# Designing an antibody against an ATPase subunit F

A tryptophan stood out among the mostly smaller side chains of the binding site on subunit F of the V/A-type H+-transporting ATPase from Saccharopolyspora. The binder was an antibody Fv. None of these designs was made or assayed, so all structures and outcomes are computed.

Target sequence: MGTVVAIGEWARVQGWGLVGVEIRGGEDAAAVQLSWDSLGDDVSVVILTPAAAEALDHRLDGSALPLVAVMPP

Starting heavy and light chains: VH: QVQLVQSGAEVKKPGSSVKVSCKASGYTFAIYEMHWVRQAPGQGLEWIGWIITFFGETEYNEKFKGKATITADESTNTAYMELSSLRSEDTAVYYCARSSNLSGLAYWGQGTLVTVSS VL: DIQMTQSPSTLSASVGDRVTITCRSSQSLYNEEVKNRLEWYQQKPGKAPKLLIYKASRLQSGVPARFSGSGSGTEFTLTISSLQPDDFATYYCFQNTYYPYTFGQGTKVEVK

Predicted structure:
């Protein structure tokens, strides 16, 4: 079973830490890009805030892992 | 390949209810929004709402609050929309559609005609 | 609610024509979380809509390159560079930037 990571602004993602999800920085686009680039091969699902998904943009195109779940606005 | 298969056409009397199903396959059901859209005969499209089970959330067009109830059963990969207190103006084709994560409604069910007549 | 107004409502065209359909929103389709979430759909009688364009200008996989989208804010266009027989259909714009999400009233492209 792979790791689940959440990327986005702290206020939106901090609660995921209570259920064992790893939280990565995402207060701005640069932080989101760095957090995305640091993902290991063991990550199976990434939870993104809407702003984080916008910052990654076309980088999320494609069918490969990790699976991406975008939080509703 | 993604497929959305909806339940068959329904003919209902005013005042009754109907529950339309949308069975999904070919993708991870829980992490995508399932939307419902209707089209009255000869008319345009109207967005009703969506459900996403991964986050346990629903959203409704205010126009359809109290009329439509959207649910899902993750164990069968099936979304449902129930329409209550049916009236003749609820006659329409009802579609389910899945958004891709970062794009629009790329996959649509075949539609379910609900006809409300006395 | 954001109203989406398409023009024209009906368009007569011939194979090979360049076709442009305009969609105007009653409010700017911009917010801090998402930007210009505007989509274009094609629908033929008896069929479900088919996604052509998302995020105003991005071509959906499997859609011919003759389709393109442009615009931002309140005005958006769908262009078919050289109309083909398969392109006679009704086209809808759809905004999913602000709740409730809303469709335009549609533009029917019919044979001249």
């Amino acid at each position: 079973m792979g790791t689940v990571v959440a990327i986005g602004e702290w206020a939106r993602v901090q609660g995921w830490g209570l259920v064992g999800v790893e939280i990565r920085g995402g207060e701005d686009a640069a932080a989101v890009q760095l957090s995305w680039d640091s993902l290991g091969d063991d990550v199976s699902v990434v939870i993104l805030t809407p702003a984080a998904a916008e910052a990654l943009d076309h980088r999320l195109d494609g069918s490969a892992l990790p699976l991406v779940a975008v939080m509703p606005p | 390949q993604v497929q959305l298969v909806q339940s068959g056409a329904e003919v209902k009397k005013p005042g009754s209810s109907v529950k339309v199903s949308c069975k999904a396959s070919g993708y991870t059901f829980a992490i995508y929004e399932m939307h419902w859209v209707r089209q009255a005969p000869g008319q345009g499209l109207e967005w009703i709402g969506w459900i996403i089970t991964f986050f346990g959330e629903t959203e409704y067009n205010e126009k359809f609050k109290g009329k439509a109830t959207i649910t899902a059963d993750e164990s069968t990969n099936t979304a449902y929309m129930e329409l209550s207190s049916l009236r003749s103006e609820d006659t329409a084709v009802y579609y389910c559609a899945r958004s891709s994560n970062l794009s629009g409604l790329a996959y649509w069910g075949q539609g379910t005609l609900v006809t409300v007549s006395s | 609610d954001i109203q989406m107004t398409q023009s024209p409502s009906t368009l007569s065209a011939s194979v090979g024509d360049r076709v442009t359909i305009t969609c105007r929103s009653s409010q700017s389709l911009y917010n801090e979380e998402v930007k210009n979430r505007l989509e274009w759909y094609q629908q033929k009688p008896g069929k479900a809509p088919k996604l052509l364009i998302y995020k105003a200008s991005r071509l959906q996989s499997g859609v011919p390159a003759r389709f393109s989208g442009s615009g931002s804010g309140t005005e958006f266009t769908l262009t078919i560079s050289s109309l083909q027989p398969d392109d006679f259909a009704t086209y809808y714009c759809f905004q999913n930037t602000y709740y409730p999400y809303t469709f335009g009233q549609g533009t029917k492209v019919e044979v001249k």

Numbering runs sequentially along each chain. Binder residues are marked heavy or light, and each mutant was compared with the baseline, the best design up to that point.

## Leucine in place of heavy Asn101

The mutant with leucine in place of heavy Asn101 was built from the starting design and was predicted to be the stronger binder. In CDR-H3, asparagine had rested against target Val70. Leucine kept that contact and also reached target Leu60 and Val68, probably suiting this nonpolar patch better than an amide did. This became the baseline.

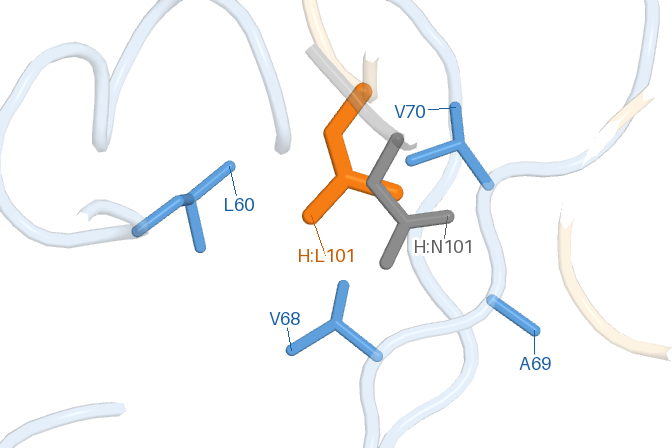
Leucine (orange) in place of heavy Asn101 (gray), with target Leu60, Val68, Ala69 and Val70 in blue. In every panel, a dashed line is a polar contact in that particular model; the text counts only contacts that most of the models share.

## Valine in place of heavy Leu101, asparagine in place of light Val34

Given valine in place of heavy Leu101 and asparagine in place of light Val34, the antibody was expected to bind worse. The shorter valine held target Leu60 but lost Val68 and Val70, and heavy Thr28 left target Leu67. Light position 34 traded faint contact with target Pro50 and Glu54 for faint contact with Pro73. Lost reach at heavy 101 was a plausible cause, though not isolated. The baseline stood.

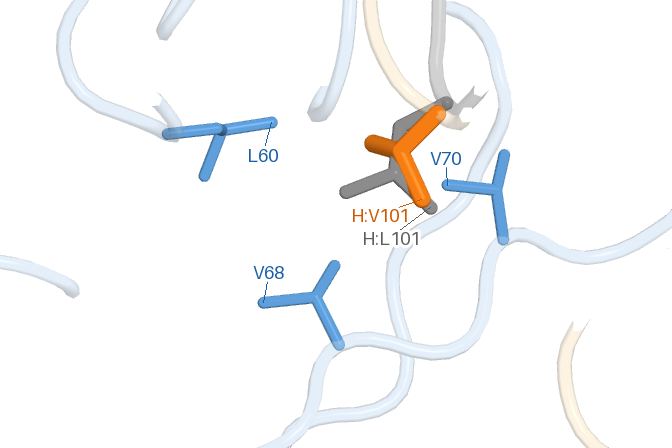
Valine in place of heavy Leu101, beside target Leu60, Val68 and Val70.

## Valine in place of heavy Ile31, tyrosine in place of heavy Glu33

According to the model, valine in place of heavy Ile31 with tyrosine in place of heavy Glu33 likely enhanced binding. Both sat in CDR-H1. Valine covered target Leu67 and Ala69, as isoleucine had. Glutamate had only grazed target Pro72, whereas tyrosine lay against it and hydrogen-bonded to the backbone of Val70 and Met71. Light Arg58 also gained a hydrogen bond to target His58. Tyrosine looked the likelier contributor, but the pair was not separated. Both entered the baseline.

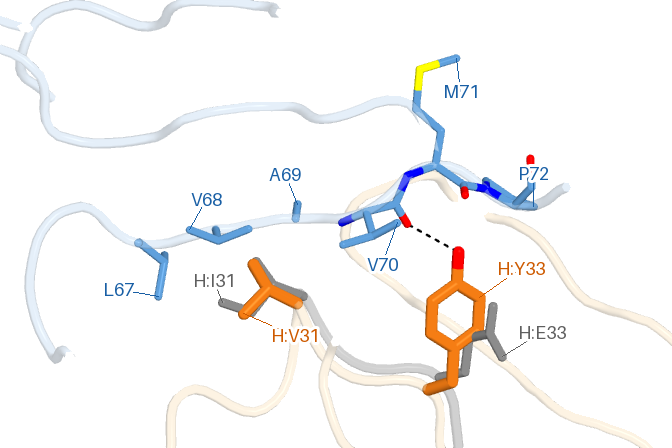
Valine in place of heavy Ile31 and tyrosine in place of heavy Glu33, along target Leu67 through Pro72.

## Proline in place of heavy Glu57

With proline in place of heavy Glu57, predicted affinity was far lower. Glutamate had merely brushed target Pro72, yet the mutant could not be placed reliably on the target. Proline restricts the backbone and may have distorted CDR-H2. It was dropped.

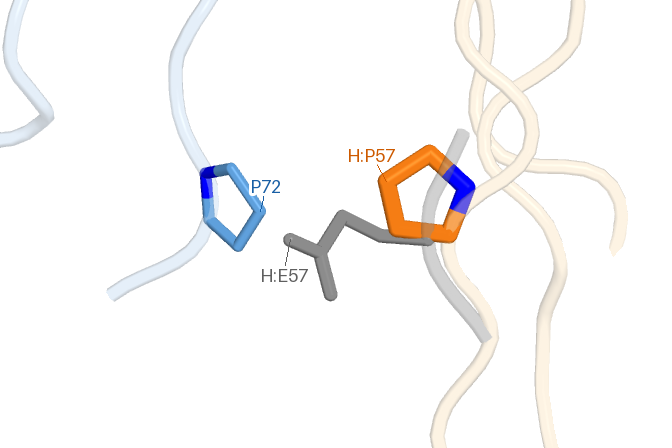
Proline in place of heavy Glu57, laid onto the earlier pose near target Pro72.

## Asparagine in place of heavy Glu57

The computed verdict on asparagine in place of heavy Glu57 was a probable loss of affinity. Either residue just touched target Pro72, and light Glu33 even gained contact with Pro73. The contacts did not explain the loss, and glutamate stayed.

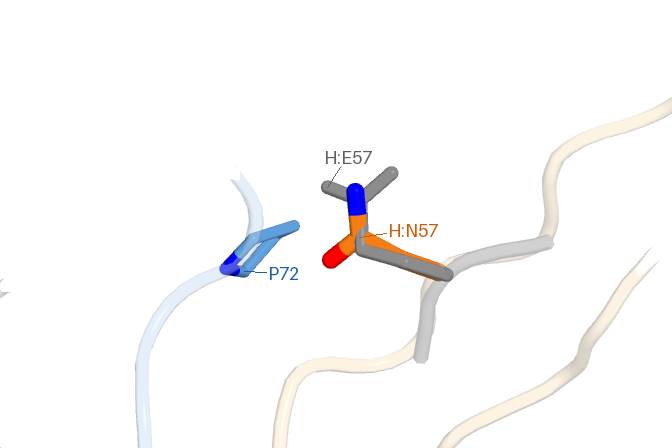
Asparagine in place of heavy Glu57, near target Pro72.

## Leucine in place of heavy Phe55, glutamate in place of light Lys55

With leucine in place of heavy Phe55 and glutamate in place of light Lys55, predicted binding fell sharply. No dependable bound structure emerged. The phenylalanine had nestled among target Trp16, Ile47 and Ala69 through Pro72, while the lysine had formed salt bridges with target Glu54 and Asp57. Poorer filling or charge repulsion could each have been responsible. Neither substitution was kept.

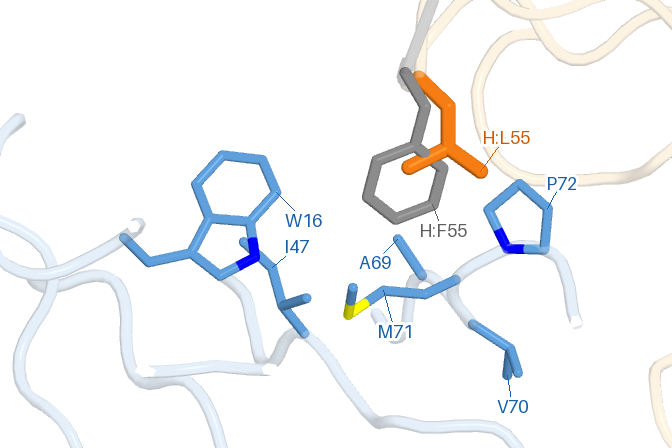
Leucine in place of heavy Phe55, laid onto the earlier pose among target Trp16, Ile47 and Ala69 through Pro72.

## Tryptophan in place of heavy Tyr33, glutamate in place of light Lys35

Built from the baseline, the mutant with tryptophan in place of heavy Tyr33 and glutamate in place of light Lys35 was modelled as the weaker binder. Tryptophan lay against target Val70, Met71 and Pro72 without tyrosine's backbone hydrogen bonds. Light position 35 lost its slight contact with target Glu54. The bonds from light Lys55 to target Asp57 and from light Arg58 to target His58 also vanished, perhaps because of the added negative charge nearby. The baseline was unchanged.

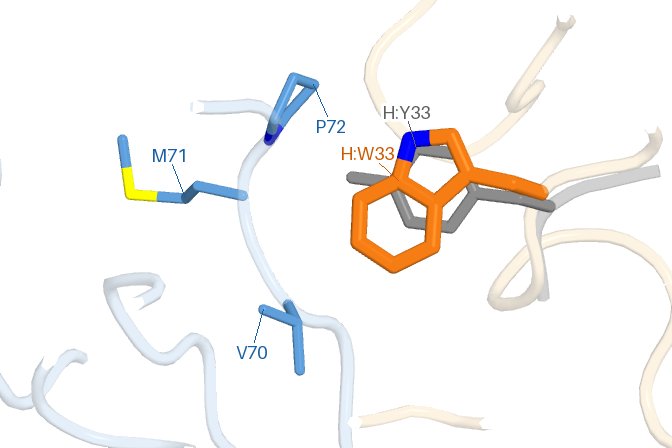
Tryptophan in place of heavy Tyr33, against target Val70, Met71 and Pro72.

## Tyrosine in place of heavy Trp50, aspartate in place of light Arg58

Given tyrosine in place of heavy Trp50 and aspartate in place of light Arg58, the antibody was expected to bind far worse. Its position on the target became uncertain. The tryptophan had leaned on target Pro72, and the CDR-L2 arginine had paired with target Asp57 and hydrogen-bonded to His58. Setting acid against acid probably hurt, though the smaller ring may have too. Both were discarded.

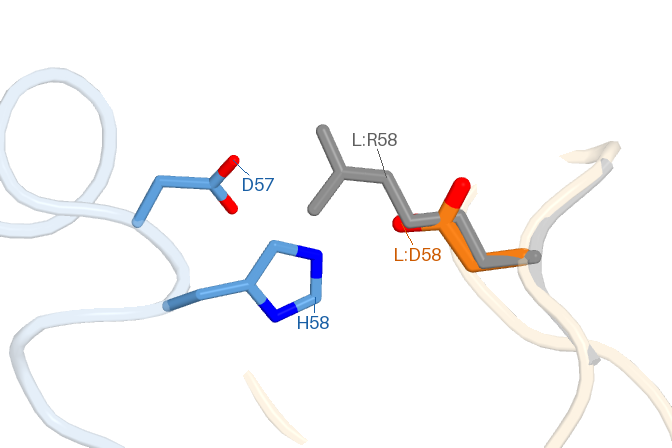
Aspartate in place of light Arg58, laid onto the earlier pose by target Asp57 and His58.

## Isoleucine in place of heavy Thr58, alanine in place of heavy Gly104

The model indicated that isoleucine in place of heavy Thr58 with alanine in place of heavy Gly104 likely enhanced binding. Neither position touched the target consistently, before or after, although heavy Leu101 regained a contact with target Leu60 that had lapsed. The substitutions may have steadied CDR-H2 or CDR-H3, but their own contacts offered no explanation. Both joined the baseline.

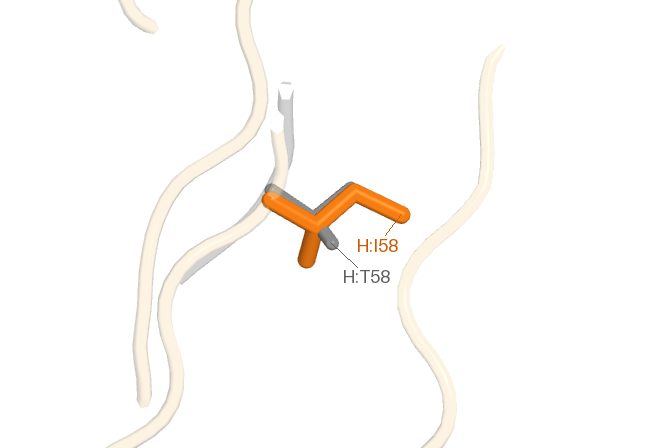
Isoleucine in place of heavy Thr58, with no target residue close enough to draw.

## Asparagine in place of heavy Val31, valine in place of heavy Phe54

After asparagine was put in place of heavy Val31 and valine in place of heavy Phe54, computed affinity was much lower. Asparagine kept target Ala69 and hydrogen-bonded to the Val68 backbone, but lost Leu67, as did heavy Thr28. Phenylalanine had covered target Val45, Ile47 and Ala69, whereas valine scarcely reached Ala69. The new bond apparently could not repay the lost nonpolar contact. The baseline held.

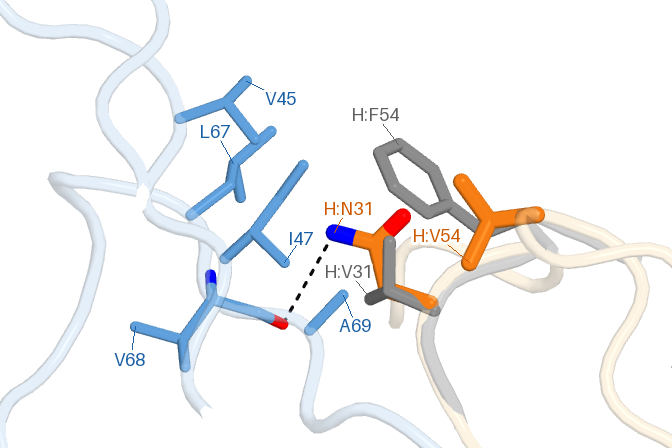
Asparagine in place of heavy Val31 and valine in place of heavy Phe54, facing target Val45, Ile47 and Leu67 through Ala69.

## Tryptophan in place of heavy Phe55

The prediction for tryptophan in place of heavy Phe55 was a large loss of affinity. Tryptophan retained phenylalanine's partners, including target Trp16, and added a hydrogen bond to the Val70 backbone. However, heavy Tyr33 and Trp50 both left target Pro72, and heavy Phe54 left target Val45. The larger ring seemed to gain its fit at its neighbours' expense. Phenylalanine was retained.

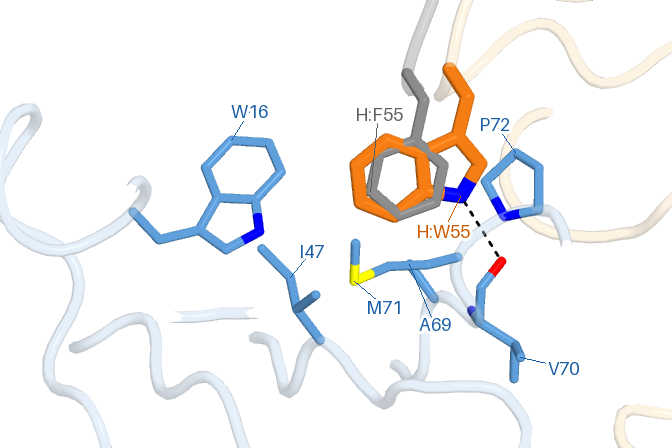
Tryptophan in place of heavy Phe55, among target Trp16, Ile47 and Ala69 through Pro72.

## Isoleucine in place of heavy Trp50 and of light Glu33

With isoleucine in place of both heavy Trp50 and light Glu33, modelled binding dropped steeply. Heavy position 50 lost target Pro72, and so did heavy Tyr33. In CDR-L1, isoleucine removed a like-charge encounter with target Glu9, but gave up the salt bridge to Arg12 and contact with Pro50, keeping only Ala51. Either set of losses could have mattered. The pair was rejected.

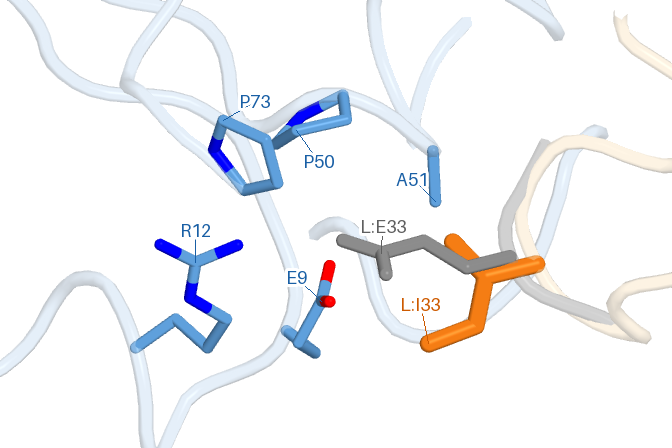
Isoleucine in place of light Glu33, near target Glu9, Arg12, Pro50 and Ala51.

## Leucine in place of heavy Phe54, serine in place of heavy Leu101

The mutant carrying leucine in place of heavy Phe54 and serine in place of heavy Leu101 was predicted to be much the weaker binder. Leucine lost target Val45 and Ile47 and only skimmed Ala69. Small, polar serine made glancing contact with target Ala53, Leu60, Val68 and Val70. Both nonpolar patches were probably left underfilled. The baseline remained.

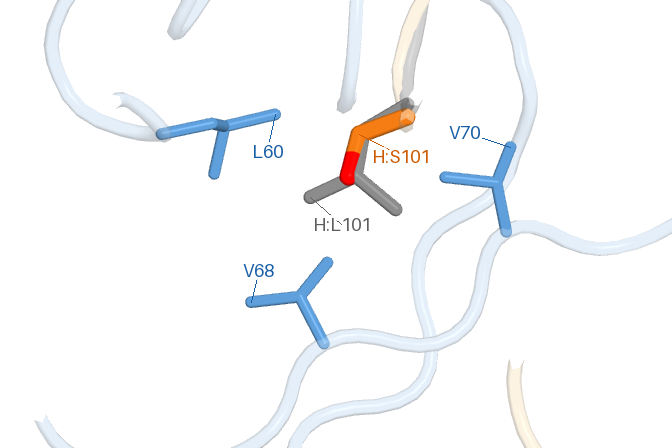
Serine in place of heavy Leu101, facing target Leu60, Val68 and Val70.

## Tryptophan in place of heavy Tyr33, threonine in place of light Arg58

Given tryptophan in place of heavy Tyr33 and threonine in place of light Arg58, the antibody was expected to bind worse. Tryptophan touched target Met71 and Pro72 but again lacked the backbone hydrogen bonds. Threonine lost the salt bridge to target Asp57 and hardly reached His58. Missing polar bonds at either position could have explained the result. Neither was adopted.

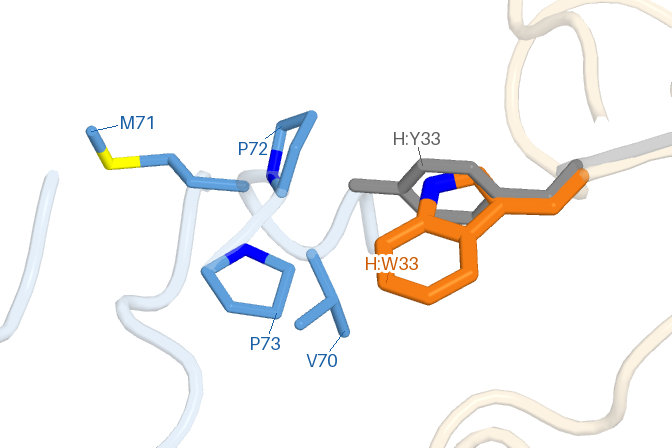
Tryptophan in place of heavy Tyr33, beside target Val70 through Pro73.

## Arginine in place of heavy Phe54

By the model's account, arginine in place of heavy Phe54 likely diminished binding greatly. No trustworthy complex was obtained. Target Val45, Ile47 and Ala69 had accommodated the ring, but presumably offered a charged group nothing to pair with. Phenylalanine stayed.

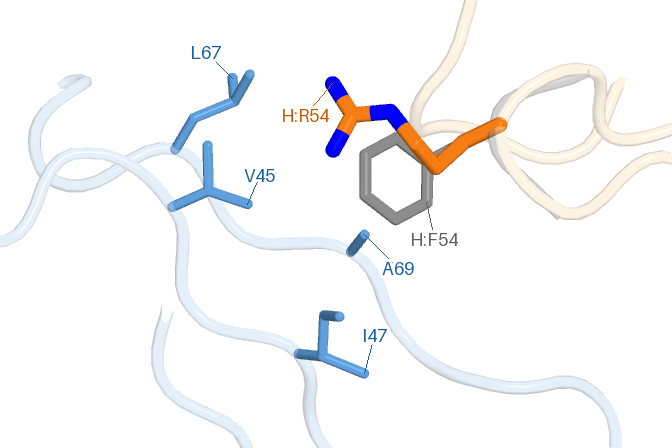
Arginine in place of heavy Phe54, laid onto the earlier pose by target Val45, Ile47, Leu67 and Ala69.

## The best design and the target's preferences

The best design carried heavy Val31, Tyr33, Ile58, Leu101 and Ala104, with the light chain unchanged. It was predicted to bind far better than the start, through a confidently modelled interface.

Final heavy and light chains: VH: QVQLVQSGAEVKKPGSSVKVSCKASGYTFAVYYMHWVRQAPGQGLEWIGWIITFFGEIEYNEKFKGKATITADESTNTAYMELSSLRSEDTAVYYCARSSLLSALAYWGQGTLVTVSS VL: DIQMTQSPSTLSASVGDRVTITCRSSQSLYNEEVKNRLEWYQQKPGKAPKLLIYKASRLQSGVPARFSGSGSGTEFTLTISSLQPDDFATYYCFQNTYYPYTFGQGTKVEVK

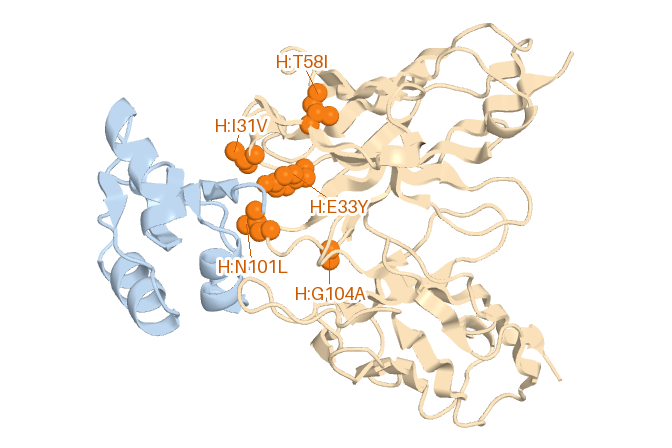
The final complex, with the target pale blue, the binder pale orange and the side chains that differ from the start as orange spheres.

The predictions favored a closely fitted nonpolar core, with phenylalanine at heavy 54 over target Val45 and Ile47, and at heavy 55 beside target Trp16. Leucine suited heavy 101, spanning target Leu60, Val68 and Val70. The favored designs also had a small nonpolar residue at heavy 31, and heavy Trp50 and Tyr33 against target Pro72, with the tyrosine bonding to the neighbouring backbone.

At the rim, they favored complementary charges: light Arg37, Lys55 and Arg58 toward target Glu54 and Asp57, and light Glu33 toward target Arg12. Much of this evidence came from paired substitutions, leaving individual contributions uncertain. The changes to avoid, as modelled, were shrinking or charging the core side chains, enlarging heavy Phe55, replacing heavy Glu57 with proline or asparagine, and setting acids opposite the target's acidic helix and loop.